# A minibinder against 5-carboxymethyl-2-hydroxymuconate isomerase

The target is 5-carboxymethyl-2-hydroxymuconate isomerase from Acinetobacter. The site covers parts of two helices and the loops next to them.

Target sequence: MPHIHLEYSDQLQALEMKPLLSRINRTLVENGLFGNASDIKSRAICQQDYVIGLDESAQAYVHAKISILKGRSTALKQEISRTVLEVLQDYLPPQNELTLQLCVEILEMDPDIYSKAIIHP

Starting design, an 89-residue minibinder: SPFAGYSEDALRDRAIRAFVYAVRAARGSMRVSEEDLREMARAIAEFLRRYPDDPEFRRLRENLERVVREGEARGNPSARALRRYLEAQ

One side of the site is a target helix carrying Val29, Glu30 and Asn31, followed by a loop at Gly32. On the other side, a loop with Arg72 and Ser73 leads into a helix carrying Ala75, Leu76, Gln78, Glu79 and Arg82. The binder faces this surface with helices 1 and 3.

All structures and binding effects here are computed predictions, and none has been measured. Every mutation is in the binder, and each mutant is made from and compared with the running best, initially the starting design.

## The target-facing side of helix 1

Ile16→Asn changes a helix 1 residue that rests against target Ala75, Leu76 and Glu79. In the prediction, it appears highly detrimental to binding. The mutant cannot be placed reliably on the target. Asparagine is close to isoleucine in size, so the likely trouble is a polar amide on a largely nonpolar patch.

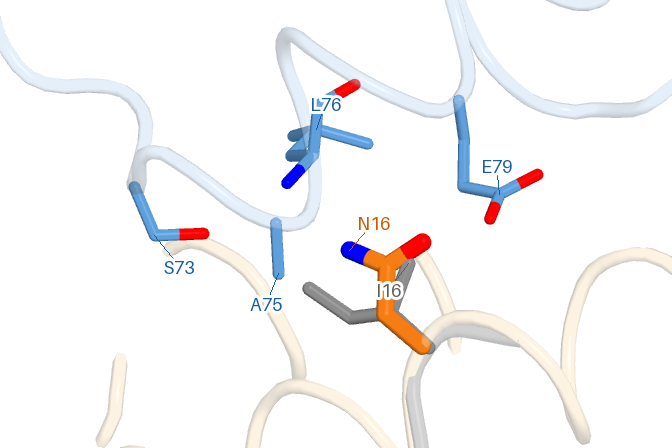
Ile16→Asn laid onto the earlier design's pose, with the old side chain in gray, the new one in orange, and target Ser73, Ala75, Leu76 and Glu79 in blue. The close-ups each come from a single predicted structure, whose polar contacts are dashed; a bond that most other predictions lack is treated as absent in the text.

Arg17→Asp reverses the charge of the next residue, which lies near the similarly charged target Arg82. Assessed against the target, this variant shows a large loss in predicted affinity. No dependable bound structure emerges. Any relief of repulsion may be outweighed by losing a long side chain and bringing a negative charge near target Glu79.

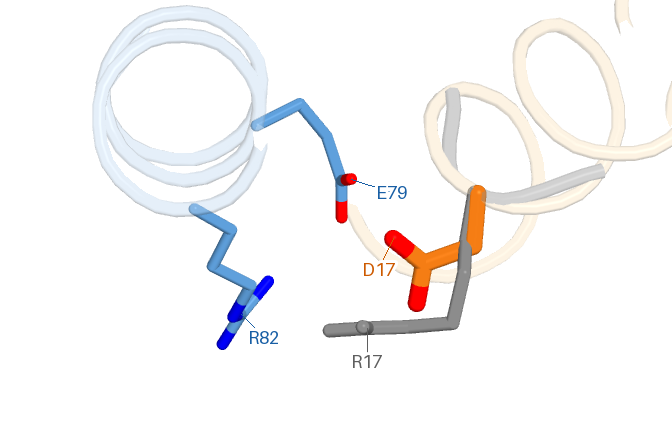
Arg17→Asp laid onto the earlier design's pose, with target Glu79 and Arg82.

Arg24→Leu replaces a side chain that lies against target Asn31 and forms a salt bridge with target Glu86. What it does, basically, is reduce modelled binding sharply. The binder's position becomes uncertain. Leucine can form neither salt bridges nor side-chain hydrogen bonds, which probably suits these polar neighbours poorly.

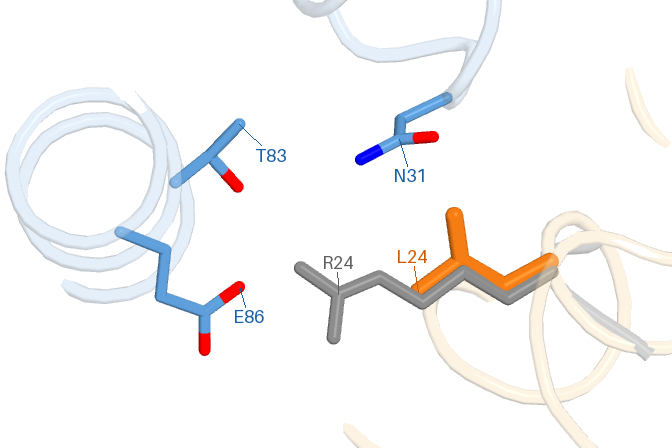
Arg24→Leu overlaid on the earlier design's pose, with target Asn31, Thr83 and Glu86.

Phe19→Tyr adds a hydroxyl to the ring that sits on target Gly32. Under this variant, interaction with the target is predicted to be strongly favoured, and it becomes the running best. Tyr19 keeps the contact and adds a hydrogen bond to the Gly32 backbone, the likely source of the gain. Glycine has no side chain, so its backbone tends to be easy to reach. The improvement comes even though binder Arg24 loses its salt bridge to target Glu86, and binder Arg27 loses its packing and salt bridge with target Glu30.

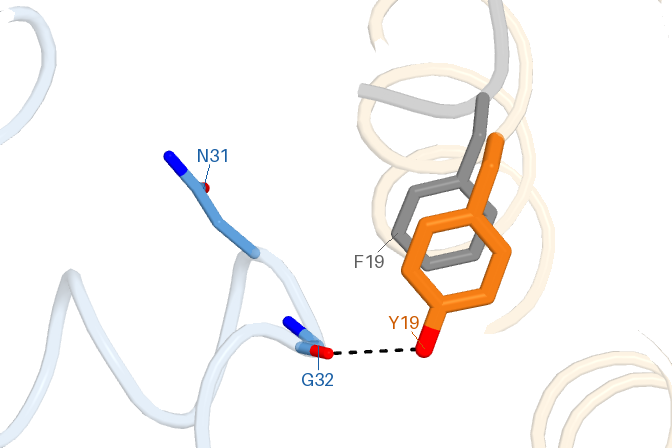
Phe19→Tyr with target Asn31 and Gly32.

## The loop after helix 1, and helix 3

Ser29→His enlarges a binder loop residue that only grazes target Glu30. It appears beneficial to predicted binding and joins Tyr19 in the running best. His29 now lies against Glu30, which suggests that the ring spans a gap too wide for serine.

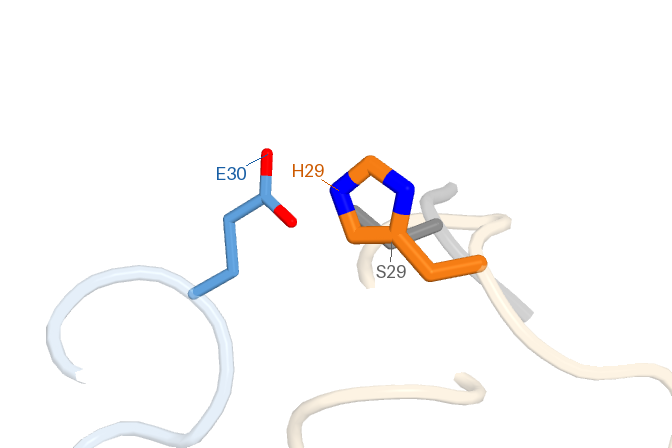
Ser29→His with target Glu30.

Glu56→Leu alters a helix 3 residue that hydrogen-bonds to the backbone and side chain of target Ser73 while nestling against Ser73 and Leu76. The computed result for this variant is a large loss in affinity. Its placement on the target is unresolved. Leucine could in principle pack against Leu76, so the missing hydrogen bonds to Ser73 are the more plausible cause.

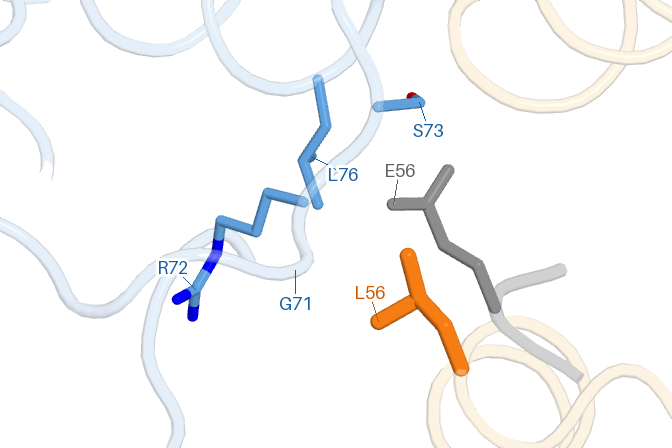
Glu56→Leu with target Gly71, Arg72, Ser73 and Leu76.

## Facing the target's Ser73 to Arg82 stretch

Arg12→Tyr and Asp13→Val come together near the start of helix 1, where Arg12 rests on target Ala75 and Asp13 just brushes target Ala75 and Gln78. Basically, the pair cuts expected binding by a wide margin. The binder shifts, with Tyr12 against target Ser73 and Ala75 and Val13 making no lasting contact. Added packing at one position evidently need not improve the whole interface, though the effects of the two mutations cannot be separated.

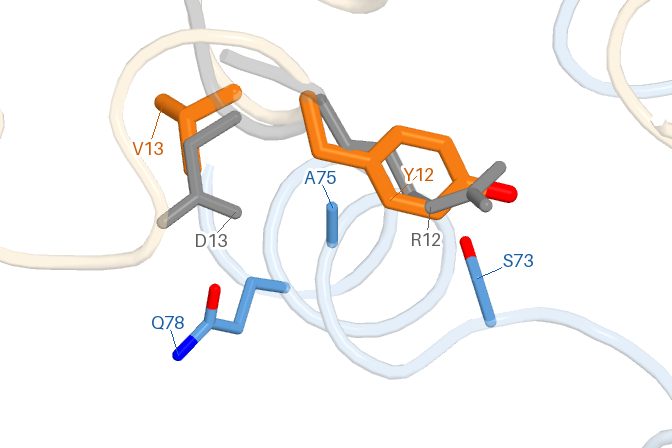
Arg12→Tyr and Asp13→Val with target Ser73, Ala75 and Gln78.

Ile16→Glu with Glu56→Lys changes both the residue on target Ala75, Leu76 and Glu79 and the one hydrogen-bonded to target Ser73. With this variant, interaction is expected to be strongly disfavoured. No trustworthy pose is found. Glu16 would put a negative charge beside target Glu79, and Lys56 cannot accept hydrogen bonds as glutamate does, so either could be responsible.

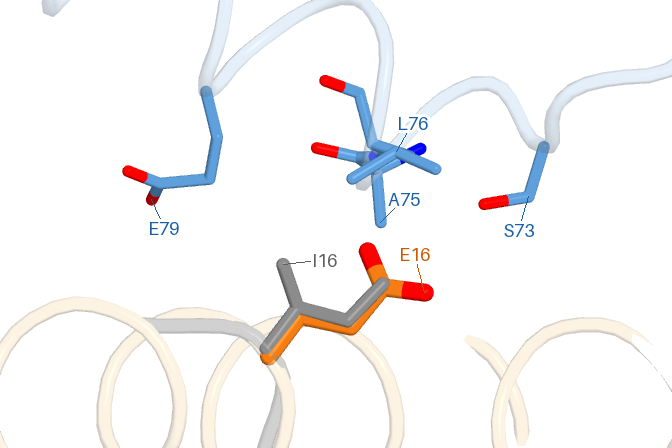
Ile16→Glu laid onto the earlier design's pose, with target Ser73, Ala75, Leu76 and Glu79.

Asp13→Glu with Ile16→Met lengthens the residue that skims target Ala75 and Gln78 and the one seated on target Ala75, Leu76 and Glu79. The pair appears beneficial to modelled binding, and both mutations enter the running best. Each new residue meets the same partners as before, Glu13 still only lightly, so the contacts do not explain the gain. Flexible, nonpolar methionine may fit the patch more closely, and glutamate generally favours a helix more than aspartate does, but neither mutation is tested alone.

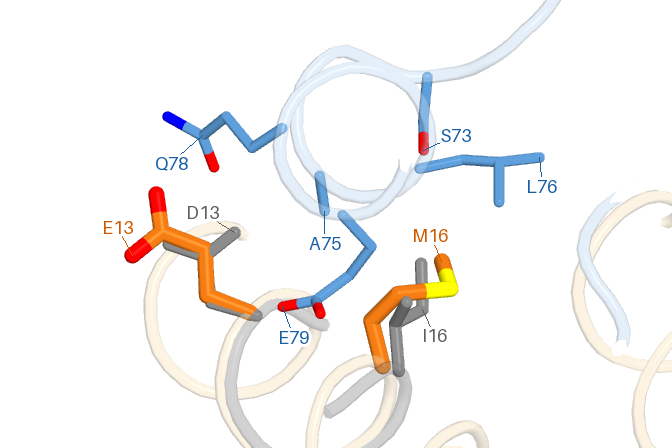
Ile16→Met and Asp13→Glu with target Ser73, Ala75, Leu76, Gln78 and Glu79.

Arg17→Asn replaces an arginine that, in the running best, lies along target Glu79 and Arg82 and forms a salt bridge with Glu79. Set against the target, the variant shows a steep drop in predicted affinity. It has no well-defined bound position. Since neutral asparagine fares badly just as aspartate does, the loss of arginine's reach and positive charge is a likelier explanation than repulsion alone.

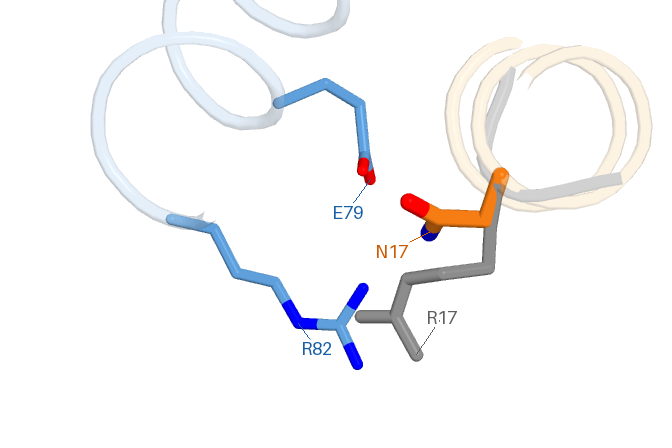
Arg17→Asn overlaid on the earlier design's pose, with target Glu79 and Arg82.

## Around target Glu30 and Leu76

Arg27→Gln shortens a residue at the end of helix 1 that now hydrogen-bonds to the backbone of target Val29 and Glu30. What this does, in the model, is greatly reduce binding. Gln27 makes only glancing contact with Glu30. Glutamine can also donate hydrogen bonds, but it is probably too short to deliver them to this stretch of backbone.

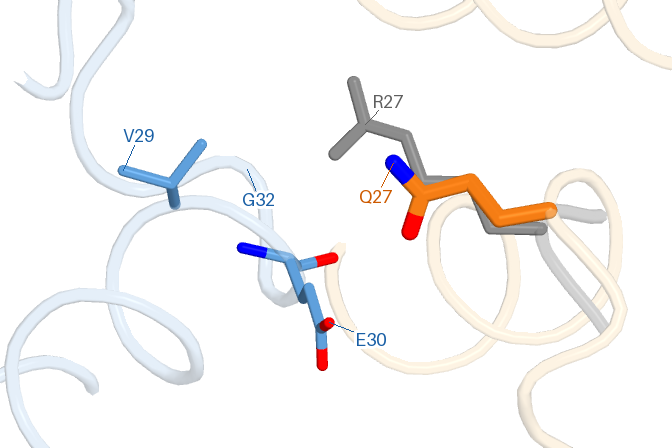
Arg27→Gln with target Val29, Glu30 and Gly32.

Met16→His with His29→Lys changes the side chain on target Ala75, Leu76 and Glu79 along with the loop residue on target Glu30. Under this variant, interaction is predicted to be heavily disfavoured. The binder adopts a different pose. His16 hydrogen-bonds to target Ser73 and lies against Ser73 and Leu76, giving up Ala75 and Glu79. Lys29 finds no stable partner, although its charge is opposite to that of Glu30. The lost packing may outweigh the new hydrogen bond, with each mutation's share unknown.

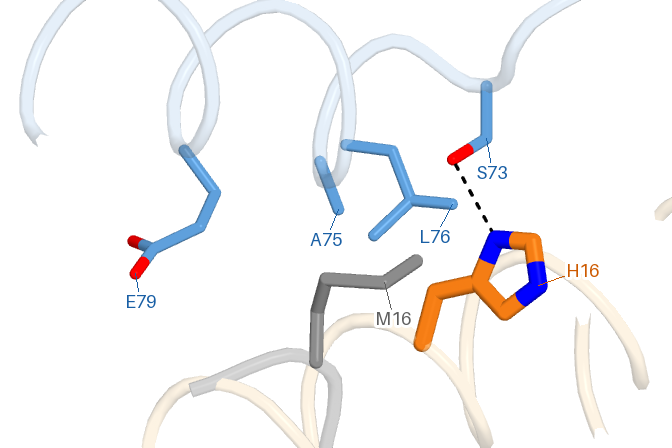
Met16→His with target Ser73, Ala75, Leu76 and Glu79.

## The middle of helix 1

Tyr21→Phe removes the hydroxyl from a residue that scarcely reaches target Arg82. It appears about inconsequential for predicted binding, and the running best keeps Tyr21. Phe21 has no consistent contact with the target, which fits a position at the margin of the interface, where the hydroxyl contributes little.

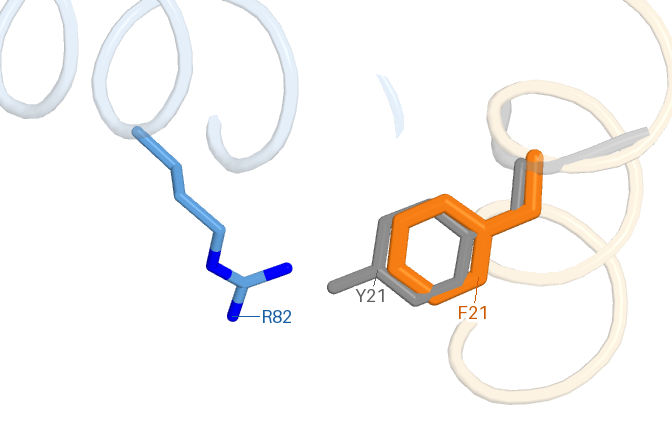
Tyr21→Phe with target Arg82.

Val20→His and Val23→Thr replace valines that both lean on target Asn31, with Val20 also meeting target Glu79. For this variant, the calculation gives a large loss in affinity. The complex cannot be modelled with confidence. Histidine may be too bulky, and threonine adds a hydroxyl that may lack a partner, but the pair does not show which matters more.

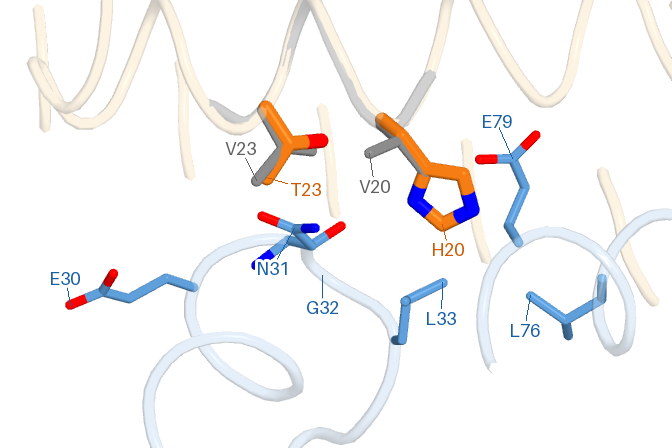
Val20→His and Val23→Thr laid onto the earlier design's pose, with target Glu30, Asn31, Gly32, Leu33, Leu76 and Glu79.

## Partners of target Glu79, Glu30 and Ser73

Glu13→His with Arg17→Met alters a light contact with target Ala75 and Gln78 and the residue salt-bridged to target Glu79. The basic effect is much weaker predicted binding. No reliable pose is obtained. Methionine keeps much of arginine's length without its charge, which hints that the charge matters, although His13 may contribute too.

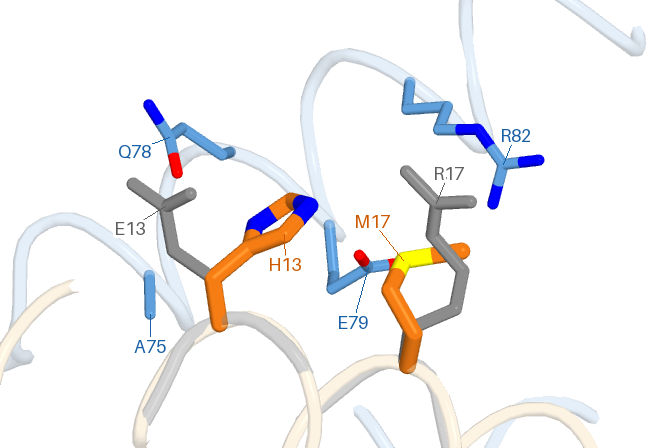
Arg17→Met and Glu13→His overlaid on the earlier design's pose, with target Ala75, Gln78, Glu79 and Arg82.

His29→Asn with Glu56→Lys replaces the ring on target Glu30 and the glutamate that meets target Ser73 and Leu76. In this variant, interaction is expected to be strongly disfavoured. Where the binder sits is left unclear. Lys56 would presumably forfeit glutamate's hydrogen bonds and bring a positive charge near target Arg72. That agrees with the other position 56 mutants, but the effect of Asn29 is not isolated.

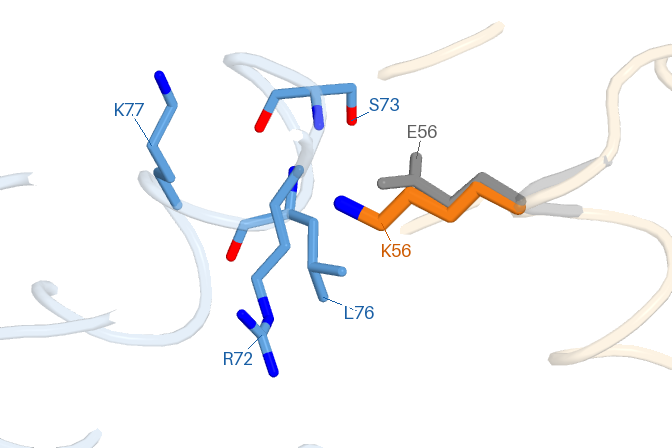
Glu56→Lys laid onto the earlier design's pose, with target Arg72, Ser73, Leu76 and Lys77.

Arg17→Thr puts a short, branched residue in place of the arginine that pairs with target Glu79 and lies against target Arg82. It appears highly detrimental to computed binding. The mutant has no convincing placement. Like every other replacement tried here, threonine cannot form the salt bridge, which is the likeliest common cause.

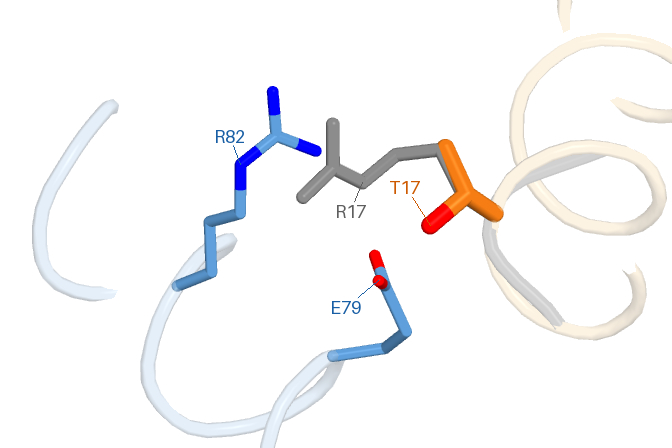
Arg17→Thr overlaid on the earlier design's pose, with target Glu79 and Arg82.

## The whole interface

The best design overall carries Asp13→Glu, Ile16→Met, Phe19→Tyr and Ser29→His, and is predicted to bind far better than the start, with a confidently modelled interface.

Final sequence: SPFAGYSEDALRERAMRAYVYAVRAARGHMRVSEEDLREMARAIAEFLRRYPDDPEFRRLRENLERVVREGEARGNPSARALRRYLEAQ

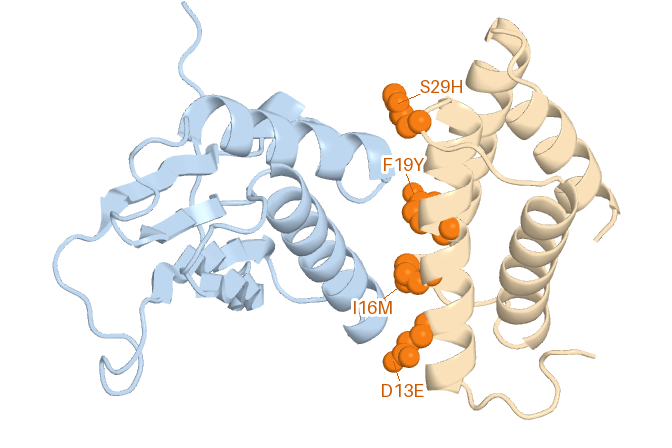
The final complex, with the target in pale blue, the binder in pale orange and the side chains that differ from the start as orange spheres.

On the target's Ser73 to Arg82 stretch, the predictions favour a nonpolar side chain at binder position 16, covering target Ala75, Leu76 and Glu79. Methionine does best there, in combination with binder Glu13. They favour arginine at position 17, which pairs with target Glu79 despite the like charge of target Arg82, and glutamate at position 56, which hydrogen-bonds to target Ser73.

On the target's Val29 to Gly32 stretch, they favour side chains that reach the backbone: tyrosine at binder position 19 for Gly32, and arginine at 27 for Val29 and Glu30. Histidine at 29 adds packing against target Glu30, and arginine at 24 lies against target Asn31 and hydrogen-bonds to it in the final design. Binder Arg12 and the small, nonpolar Val20 and Val23 also seem worth keeping, though they are changed only in double mutants. Position 21 accepts tyrosine or phenylalanine.

The predictions argue against polar or charged residues at binder position 16, against replacing the arginines at 17, 24 and 27 with shorter side chains that lack their charge, and against a nonpolar or positive residue at 56.